The target is Hdr-like menaquinol oxidoreductase iron-sulfur subunit 1, from Methanomicrobia.

Target sequence: MADVIVHDPALCTGCRQCMTACSFKKYGTYNYNLSLCKVLEDPRGGFVRVHCHHCTDPMCKAACPAGAVLKDEETGVVTIDQMLCVGCKACTYACPISIPQMGRGLKIMVKCDMCGGDPECIKVCSSKAIKLMSREQADALVSEMAARPFVPATRPIAGANKA

Starting nanobody binder, numbered sequentially along the chain: QVQLVESGGGLVQAGGSLRLSCAASRSDSKYYFMGWYRQAPGKQRELVADINMVGQANYADSVKGRFTIARDNAKNTAYLQMNSLKPEDTAVYYCNAESPYYYGPELWGQGTQVTVSS

This is the structural model for those sequences.
């Protein structure tokens, strides 16, 4: 049963609490730049959330020269093994939405690991804009959402920290 | 798979207080969202308050400053403290719980009557 996070832009208020919850879970601090998910203003209006989709055939895994990117066969979660990672960023450049990023204070890559199946980002979402869904259901929904805006490359967020 | 059991309703004079409780029959389930709705005779059911798993709450404008929602995650229990009650708060109050899943079942209690006399 591979669960993935889905985002409903119609419900998203852009509050970015999911980003601070993510950075707090991973590093004990509230810092948008350390978050493994991003909430961006859509130039066409509203907000889009950029987060790992734990792909069926992950480009980040295929690109890793150290074999550090793993996909769990039962959960479908894609993780980076810190014992094997050499920090080369190949996974970042292979991911179409550049999800893996350099870990704070470490020469290794980090990415969303679903918080072990208990996502902190969903727990803090007051507008219920992010939910879990099976991959099969998410794939079916994508065909219905073909007209929705695509997620652009990461951009600075107005009001967060312009940094 | 589970039932929500409300308690704490009753008759109270205007200006009084009541505390509603809502407990899930199983403590091992994770409900990321819990809330209270109410329905007065002849009106649609409306949100009163909801609370996410980390204790952040939303309130209807008509109850802000008078009602407080809280939850105890270990007991899968939500509480609604209702202060400064008005006759307009008279309704059947329903507890609601939601899983983190998009297609997951939404659970409702049977409701508890709150009557505020003038």
């Amino acid at each position: 049963m591979a669960d993935v996070i889905v985002h409903d832009p119609a419900l998203c208020t852009g509050c970015r609490q999911c980003m601070t919850a993510c950075s707090f879970k991973k590093y004990g601090t509230y810092n948008y730049n350390l978050s493994l998910c991003k909430v961006l203003e859509d130039p066409r209006g509203g907000f889009v959330r950029v987060h790992c989709h734990h792909c069926t055939d992950p480009m980040c895994k295929a690109a890793c020269p150290a074999g550090a990117v793993l996909k769990d066969e039962e959960t479908g979660v894609v993780t980076i093994d810190q014992m094997l990672c050499v920090g080369c960023k190949a996974c970042t450049y292979a991911c179409p939405i550049s999800i893996p990023q350099m870990g704070r204070g470490l020469k290794i890559m980090v990415k969303c690991d679903m918080c072990g199946g208990d996502p902190e980002c969903i727990k803090v979402c007051s507008s219920k804009a992010i939910k879990l869904m099976s991959r099969e259901q998410a794939d079916a929904l994508v065909s219905e959402m073909a007209a929705r805006p695509f997620v652009p490359a990461t951009r600075p967020i107005a009001g967060a920290n312009k940094a | 798979q589970v039932q929500l059991v409300e308690s704490g309703g009753g008759l109270v004079q205007a200006g009084g207080s009541l505390r509603l409780s809502c407990a899930a029959s199983r403590s091992d389930s994770k409900y990321y969202f819990m809330g209270w709705y109410r329905q007065a005779p002849g009106k649609q059911r409306e949100l009163v308050a909801d609370i996410n798993m980390v204790g952040q709450a939303n309130y209807a404008d008509s109850v802000k400053g008078r009602f407080t929602i809280a939850r105890d995650n270990a007991k899968n229990t939500a509480y609604l403290q209702m202060n400064s009650l008005k006759p307009e708060d008279t309704a059947v109050y329903y507890c609601n719980a939601e899983s983190p899943y998009y297609y997951g079942p939404e659970l409702w209690g049977q409701g508890t009557q709150v009557t505020v006399s003038s």

All structures and binding changes here are computed predictions rather than experimental observations.

Q: Do D50W and P100R give the target a stronger partner than the starting design?

A: Yes, a stronger partner is predicted. In the binder's CDR2 loop, Asp50 only grazes target Lys128, whereas Trp50 lies against Ser126, Ser127 and Lys128, plausibly because its broad ring covers more of that target loop. In CDR3, Arg100 keeps proline's packing and backbone hydrogen bond with target Leu132 and adds a hydrogen bond to the backbone of target Gly117. Either mutation could supply the gain. Both carry forward, making this design the incumbent, the best so far.

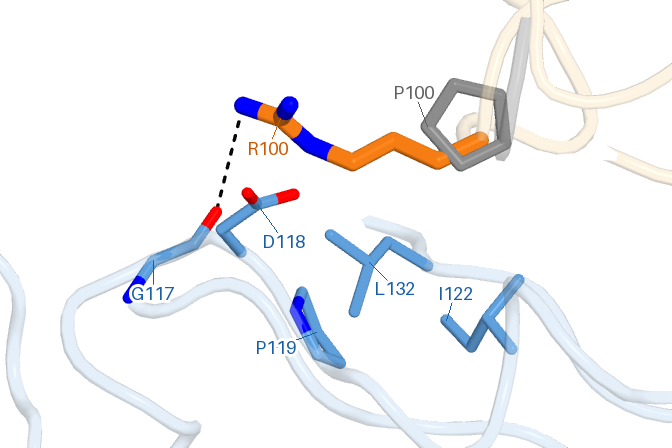
P100R is shown with the old side chain gray, the new one orange, and target residues including Gly117, Ile122 and Leu132 blue. Here and below, any dashes link polar atoms that lie close in one sampled model; the text follows the consensus of the predictions, so the two can differ.

Q: Could F33E, V54L, R100K and Y103F weaken the interaction with the target?

A: Yes, they are predicted to weaken it greatly, and the incumbent stays. No reliable bound structure emerges, so only the old contacts offer clues. Phe33 in CDR1 rests against target Lys128 and Lys131, and Val54 against target Val124. Glutamate might suit the lysines' charge, but it gives up the ring that lies along them.

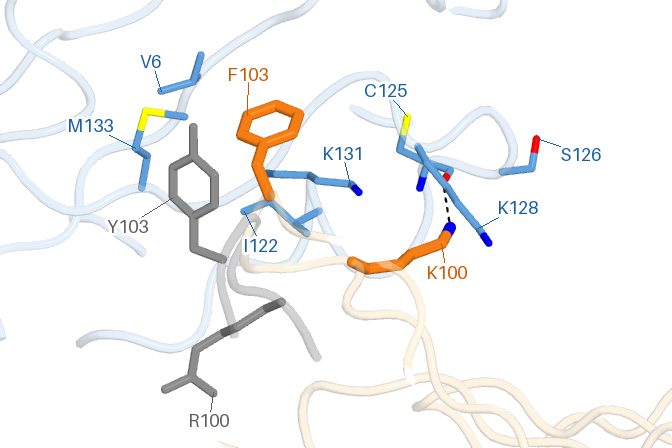
R100K and Y103F appear with target Ile122, Lys128, Lys131 and Met133.

Q: If we introduce Y32R, M53T, Y101R and Y103P, should we expect the binder to improve?

A: No, expect a steep decline, with no dependable placement on the target. The binder loses three rings: Tyr32 against target Ile122 and Lys123, Tyr101 against target Asp3 and Leu132, and Tyr103 against target Met133 and Gln137. Threonine also offers target Lys123 less surface than Met53 does. Any of these losses could contribute.

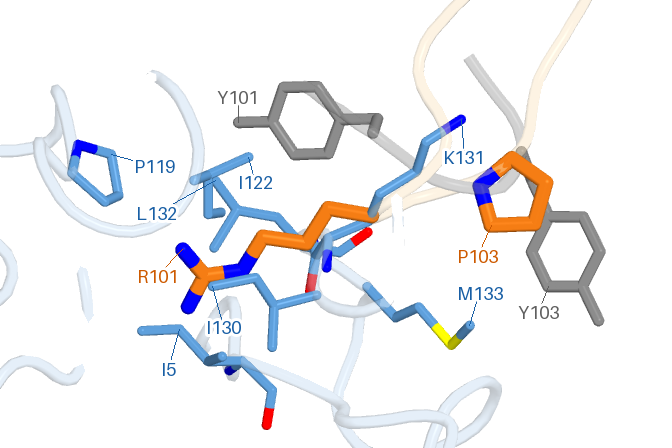
Y101R and Y103P are laid onto the earlier pose, with target Lys131, Leu132 and Met133.

Q: Would the binder bind better or worse after S99T, R100P, Y103F and G104E?

A: Better, by prediction. The restored Pro100 gives up the bond to target Gly117 but keeps its contacts with target Leu132 and now meets target Ile122. Phe103 covers target Met133 and Gln137 as tyrosine does, suggesting the hydroxyl is dispensable. Ser99 only brushes target Lys131, and neither Thr99 nor Glu104 makes lasting contact. Elsewhere, Phe33 gains packing with target Ile122, and Asn52 with target Val124. A snugger fit may explain the gain, though no mutation is isolated. This design becomes the incumbent, with Trp50 retained.

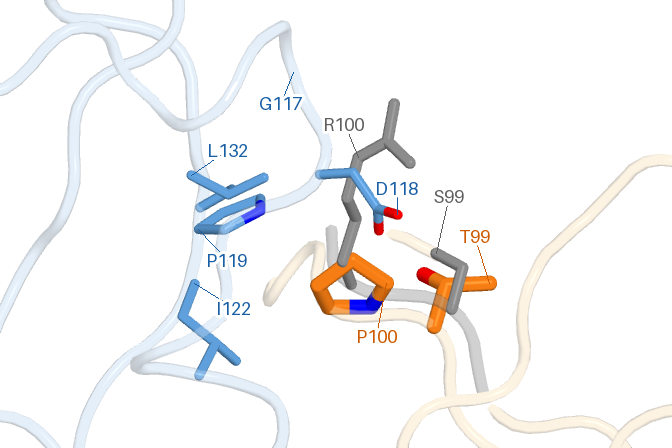
R100P and S99T appear with target Gly117, Ile122 and Leu132.

Q: Do F33I, N52E, Y102N and F103Q give the target a stronger partner than the incumbent?

A: No, a far weaker one is predicted, and its position on the target is uncertain. The rings of Phe33, Tyr102 and Phe103 all go, the latter two from around target Met133, whose nonpolar side chain probably suits amides poorly. Glutamate also cannot donate hydrogen bonds as Asn52 can, endangering the links to the backbone of target Val124 and Cys125.

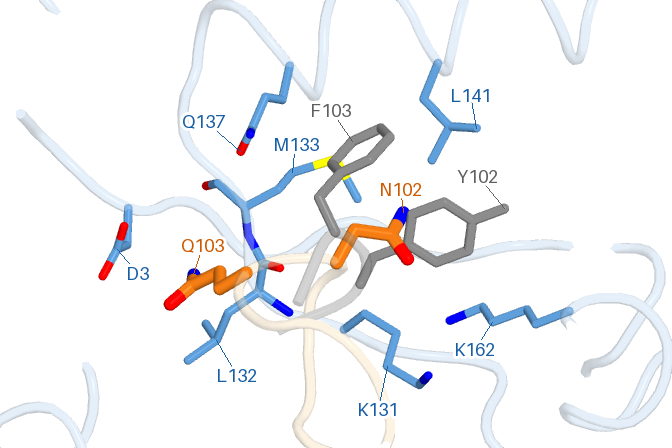
Y102N and F103Q are overlaid on the earlier pose, with target Lys131, Met133 and Gln137.

Q: Could Y32E, M53W, Y102M and F103Q weaken the interaction?

A: Yes, a large loss is expected, and the new contacts cannot be established. Tyr32 hydrogen bonds to target Asp118, so glutamate there could bring two negative charges together. Tryptophan may crowd the place where Met53 meets target Lys123, and both rings beside target Met133 again disappear.

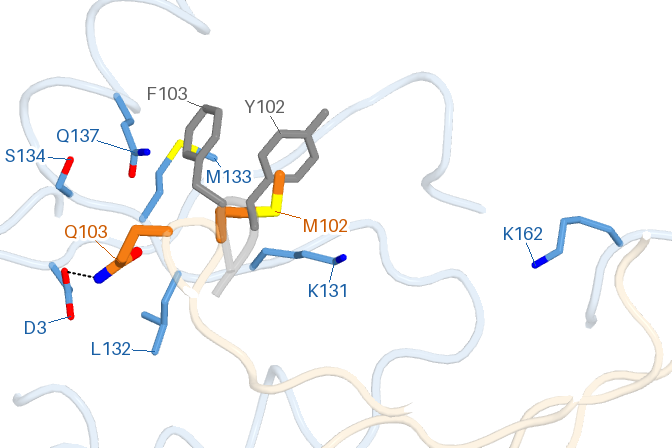
Y102M and F103Q appear with target Lys131, Met133 and Gln137.

Q: With Y32L, N52D, Y101T and E106V, should we expect an improvement?

A: No, expect a large decline, without a trustworthy bound structure. The mutations alter three hydrogen-bonding side chains: Tyr32 reaches target Asp118, Asn52 the target backbone, and Tyr101 target Asp3. Aspartate resembles asparagine in shape but lacks its donor group, which may matter here. The binder's Glu106 has no persistent contact to lose.

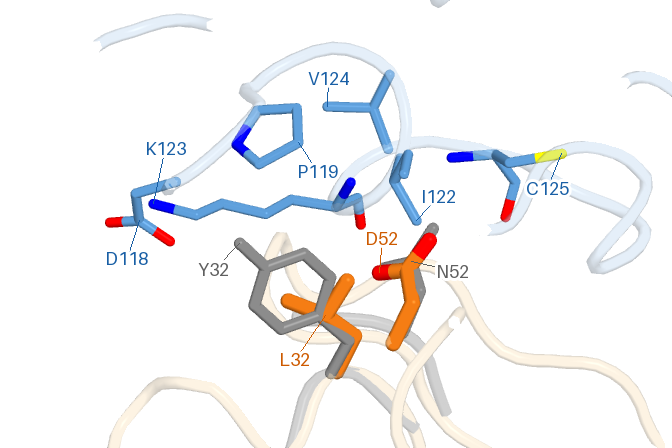
Y32L and N52D are laid onto the earlier pose, with target Asp118, Ile122, Val124 and Cys125.

Q: Would binding be better or worse after N52G and Y101R?

A: Worse, according to the prediction. Gly52 loses asparagine's contacts with target Val124 and Cys125. Arg101 forms a salt bridge with target Asp3 but lacks tyrosine's packing against that residue and target Leu132. The effects spread: Met53 loses its backbone bond to target Lys123, Gln56 switches from target Gln17 to the Lys123 backbone, and Glu98 stops packing against target Lys128. The new charge pair apparently cannot repay these losses.

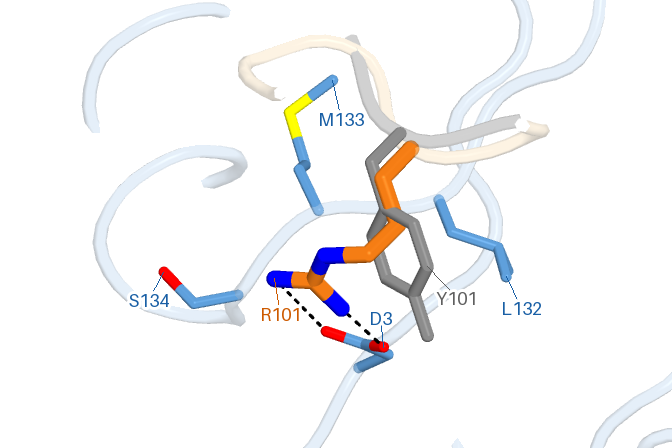
Y101R appears with target Asp3, Leu132, Met133 and Ser134.

Q: Do Y32S, Q56M, P100L and E104G make a stronger partner for the target?

A: No, the modelled partner is much weaker and has no clear binding position. Serine is probably too short to replace Tyr32 across target Asp118, Ile122 and Lys123. Methionine lacks the amide with which Gln56 bonds to target Gln17, and leucine frees a backbone that Pro100 restrains beside target Leu132.

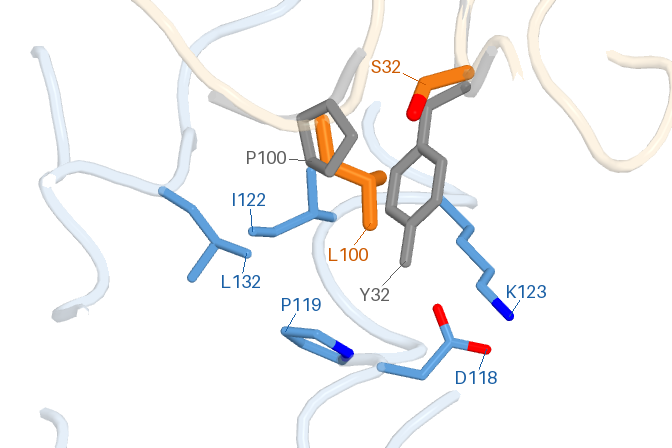
P100L and Y32S appear with target Asp118, Ile122, Lys123 and Leu132.

Q: Could E98Y and Y101F weaken the interaction with the target?

A: Yes, the predicted weakening is severe, leaving the complex poorly defined. The incumbent's Glu98 forms salt bridges with target Lys128 and Lys131, which neutral tyrosine cannot do. Phe101 keeps a ring but lacks the hydroxyl for bonding to target Asp3. Either polar loss, or the added bulk at position 98, could be responsible.

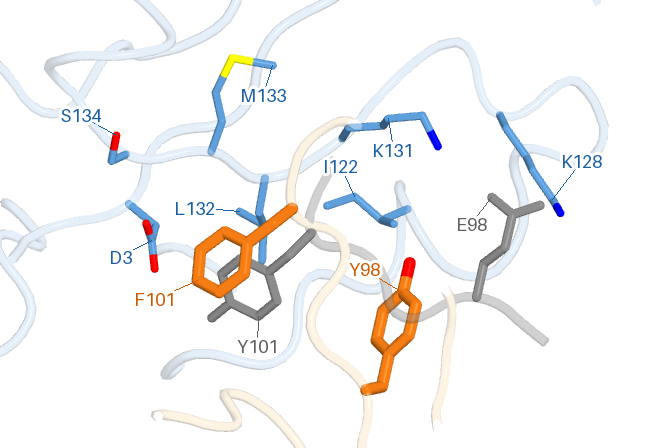
Y101F and E98Y appear with target Asp3, Lys128, Lys131 and Leu132.

Q: If we introduce F33L, E98M, Y101L and F103Y, should the binder improve?

A: No, expect a sharp decline, with no convincing fit to the target. Met98 has no charge to pair with the two target lysines. The leucines remain hydrophobic but may not reproduce the flat contacts of Phe33 with target Ile122 and Lys128, or of Tyr101 with target Asp3 and Leu132.

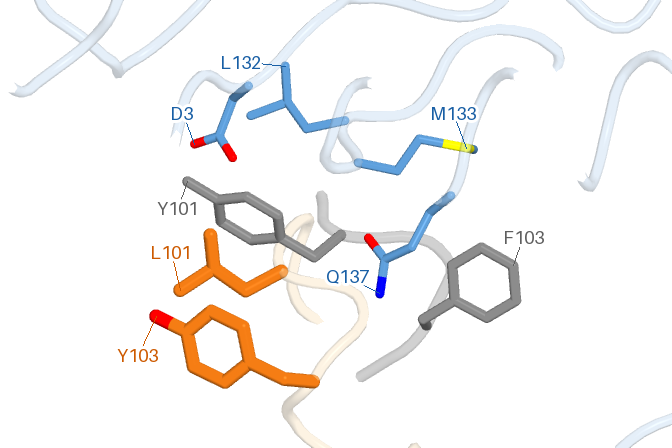
F103Y and Y101L are overlaid on the earlier pose, with target Asp3, Leu132, Met133 and Gln137.

Q: Would the binder bind better or worse after just Y101L and F103Y?

A: Worse, as modelled. Leu101 still touches target Leu132 but lets go of target Asp3. Tyr103 takes over both the hydrogen bond and the packing with that aspartate while staying against target Met133 and Gln137, yet this does not seem to replace Tyr101. The decline is milder than in the previous design, suggesting that F33L, E98M or both do additional harm there.

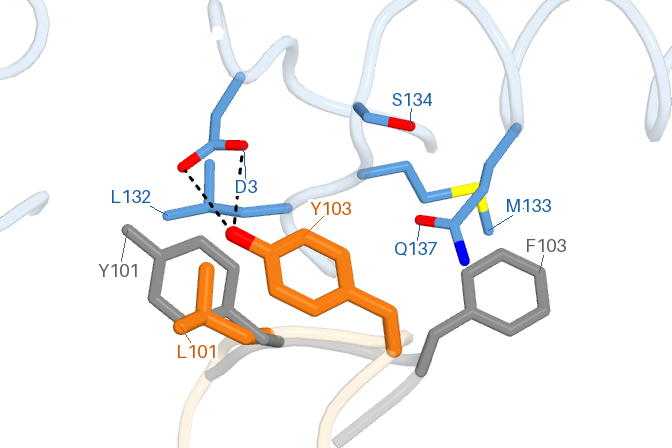
F103Y and Y101L appear with target Asp3, Leu132, Met133 and Gln137.

Q: Do W50D, P100T, F103Y and E104G give the target a stronger partner than the incumbent?

A: No, a much weaker one is computed, with its contacts unresolved. Three mutations restore starting residues, including a small acid where Trp50 covers target Ser126 through Lys128. Threonine also replaces the rigid Pro100 beside target Ile122 and Leu132. Lost coverage and a looser CDR3 are both plausible causes.

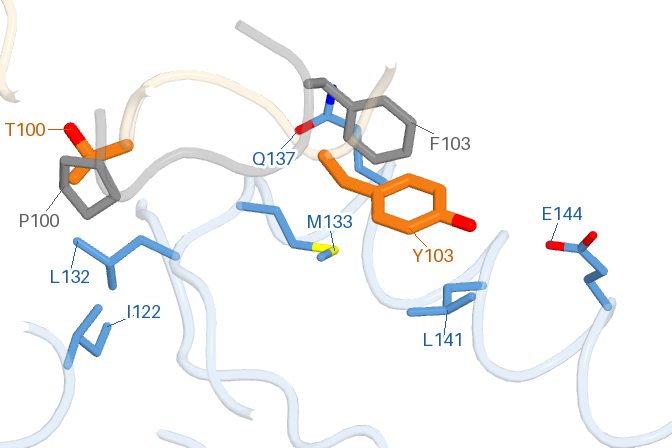
F103Y and P100T appear with target Ile122, Leu132, Met133 and Gln137.

Q: Could Y32R and E98Q loosen the binder's hold on the target?

A: Yes, the predicted loss is large, and no bound arrangement is dependable. Glutamine keeps roughly the shape of Glu98 but cannot form its salt bridges. Arg32 could in principle pair with target Asp118, but it replaces a ring lying against positively charged target Lys123. Both mutations make the binder more positive, probably a poor match for this lysine-rich surface.

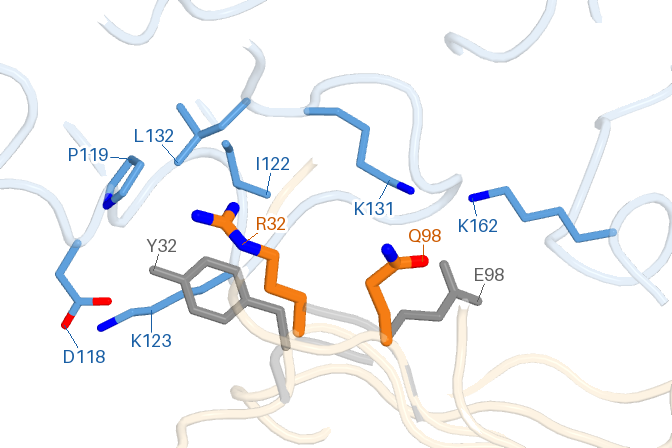
Y32R and E98Q are laid onto the earlier pose, with target Asp118, Lys123 and Lys131.

Q: Should we expect M53L, Y101K, F103I and E106D to improve the binder?

A: No, expect a major decline, with an uncertain binding position. Lys101 offers target Asp3 a charge without a ring, much as arginine does in earlier designs. Leu53 and Ile103 remain nonpolar, but their branched shapes may fit less well against target Lys123 and Met133, respectively.

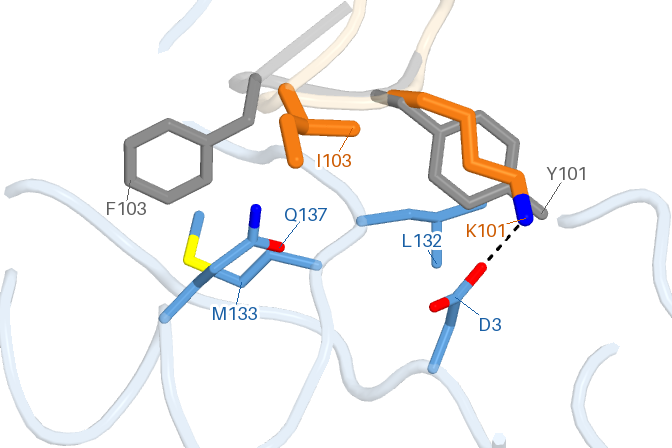
Y101K and F103I appear with target Asp3, Leu132, Met133 and Gln137.

Q: Would binding be better or worse after Y32S, F33V, P100G and Y101P?

A: Far worse in the prediction, which cannot place the binder reliably. Tyr32, Phe33 and Pro100 all touch target Ile122, and all become smaller. Flexible glycine followed by proline could also reshape the CDR3 stretch whose backbone bonds to target Leu132.

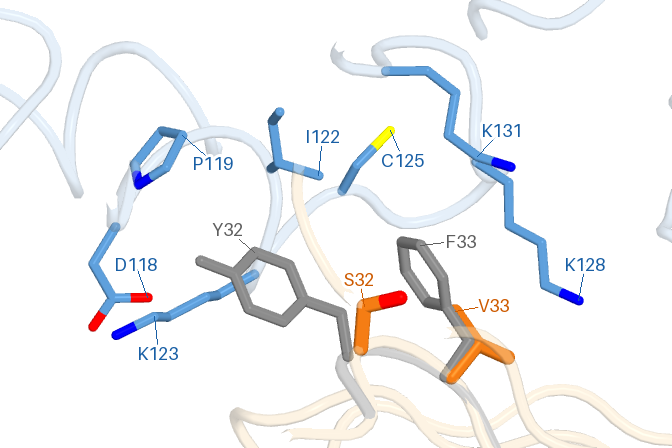
Y32S and F33V are overlaid on the earlier pose, with target Asp118, Ile122, Lys123 and Lys128.

Q: Do Y32R, F33Y, N58I and E106D give the target a stronger partner?

A: No, a far weaker one is expected, again without a well-defined complex. Asn58 only skims target Ser126, and the binder's Glu106 makes no stable contact, so the old contacts point toward CDR1. There, arginine removes the Tyr32 ring, and Tyr33 adds a hydroxyl near target Ile122 and Lys128.

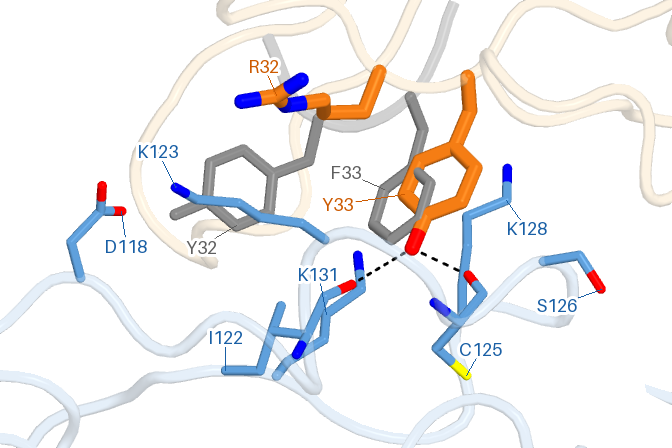
Y32R and F33Y appear with target Asp118, Ile122, Lys123 and Lys128.

The best design overall is the fourth, which carries D50W, S99T, Y103F and G104E and is predicted to bind far better than the start, with a confidently modelled interface.

Final sequence: QVQLVESGGGLVQAGGSLRLSCAASRSDSKYYFMGWYRQAPGKQRELVAWINMVGQANYADSVKGRFTIARDNAKNTAYLQMNSLKPEDTAVYYCNAETPYYFEPELWGQGTQVTVSS

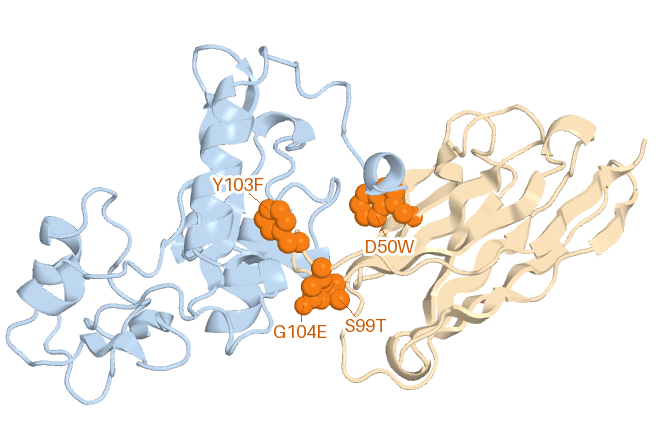
The whole final complex shows the target in pale blue, the binder in pale orange, and side chains that differ from the start as orange spheres.

The predictions favor a binder that combines aromatic packing with well-placed polar groups, although mutations always come in combinations here, so each preference is an inference. In CDR1, they favor Tyr32 and Phe33 around target Ile122, with the tyrosine and Lys30 engaging target Asp118. In CDR2, they favor a broad ring at position 50 over target Ser126 through Lys128 and a hydrogen-bond donor, Asn52, facing the target backbone. Met53, Val54 and Gln56 add contacts with target Lys123, Val124 and Gln17, respectively.

In CDR3, the favored pattern is an acid at position 98 for target Lys128 and Lys131, then Pro100, Tyr101, Tyr102 and Phe103. The backbones of positions 100 and 102 bond to target Leu132, Tyr101 supplies both ring and hydroxyl to target Asp3, and the last two rings cover target Met133. Arg100 and Tyr103 also occur in an improved design, and the contacts show no clear role for Thr99 or Glu104. The predictions argue against replacing the interface rings with small, aliphatic or charged side chains, neutralizing Glu98, removing the Asn52 amide, or trading established packing for a single salt bridge.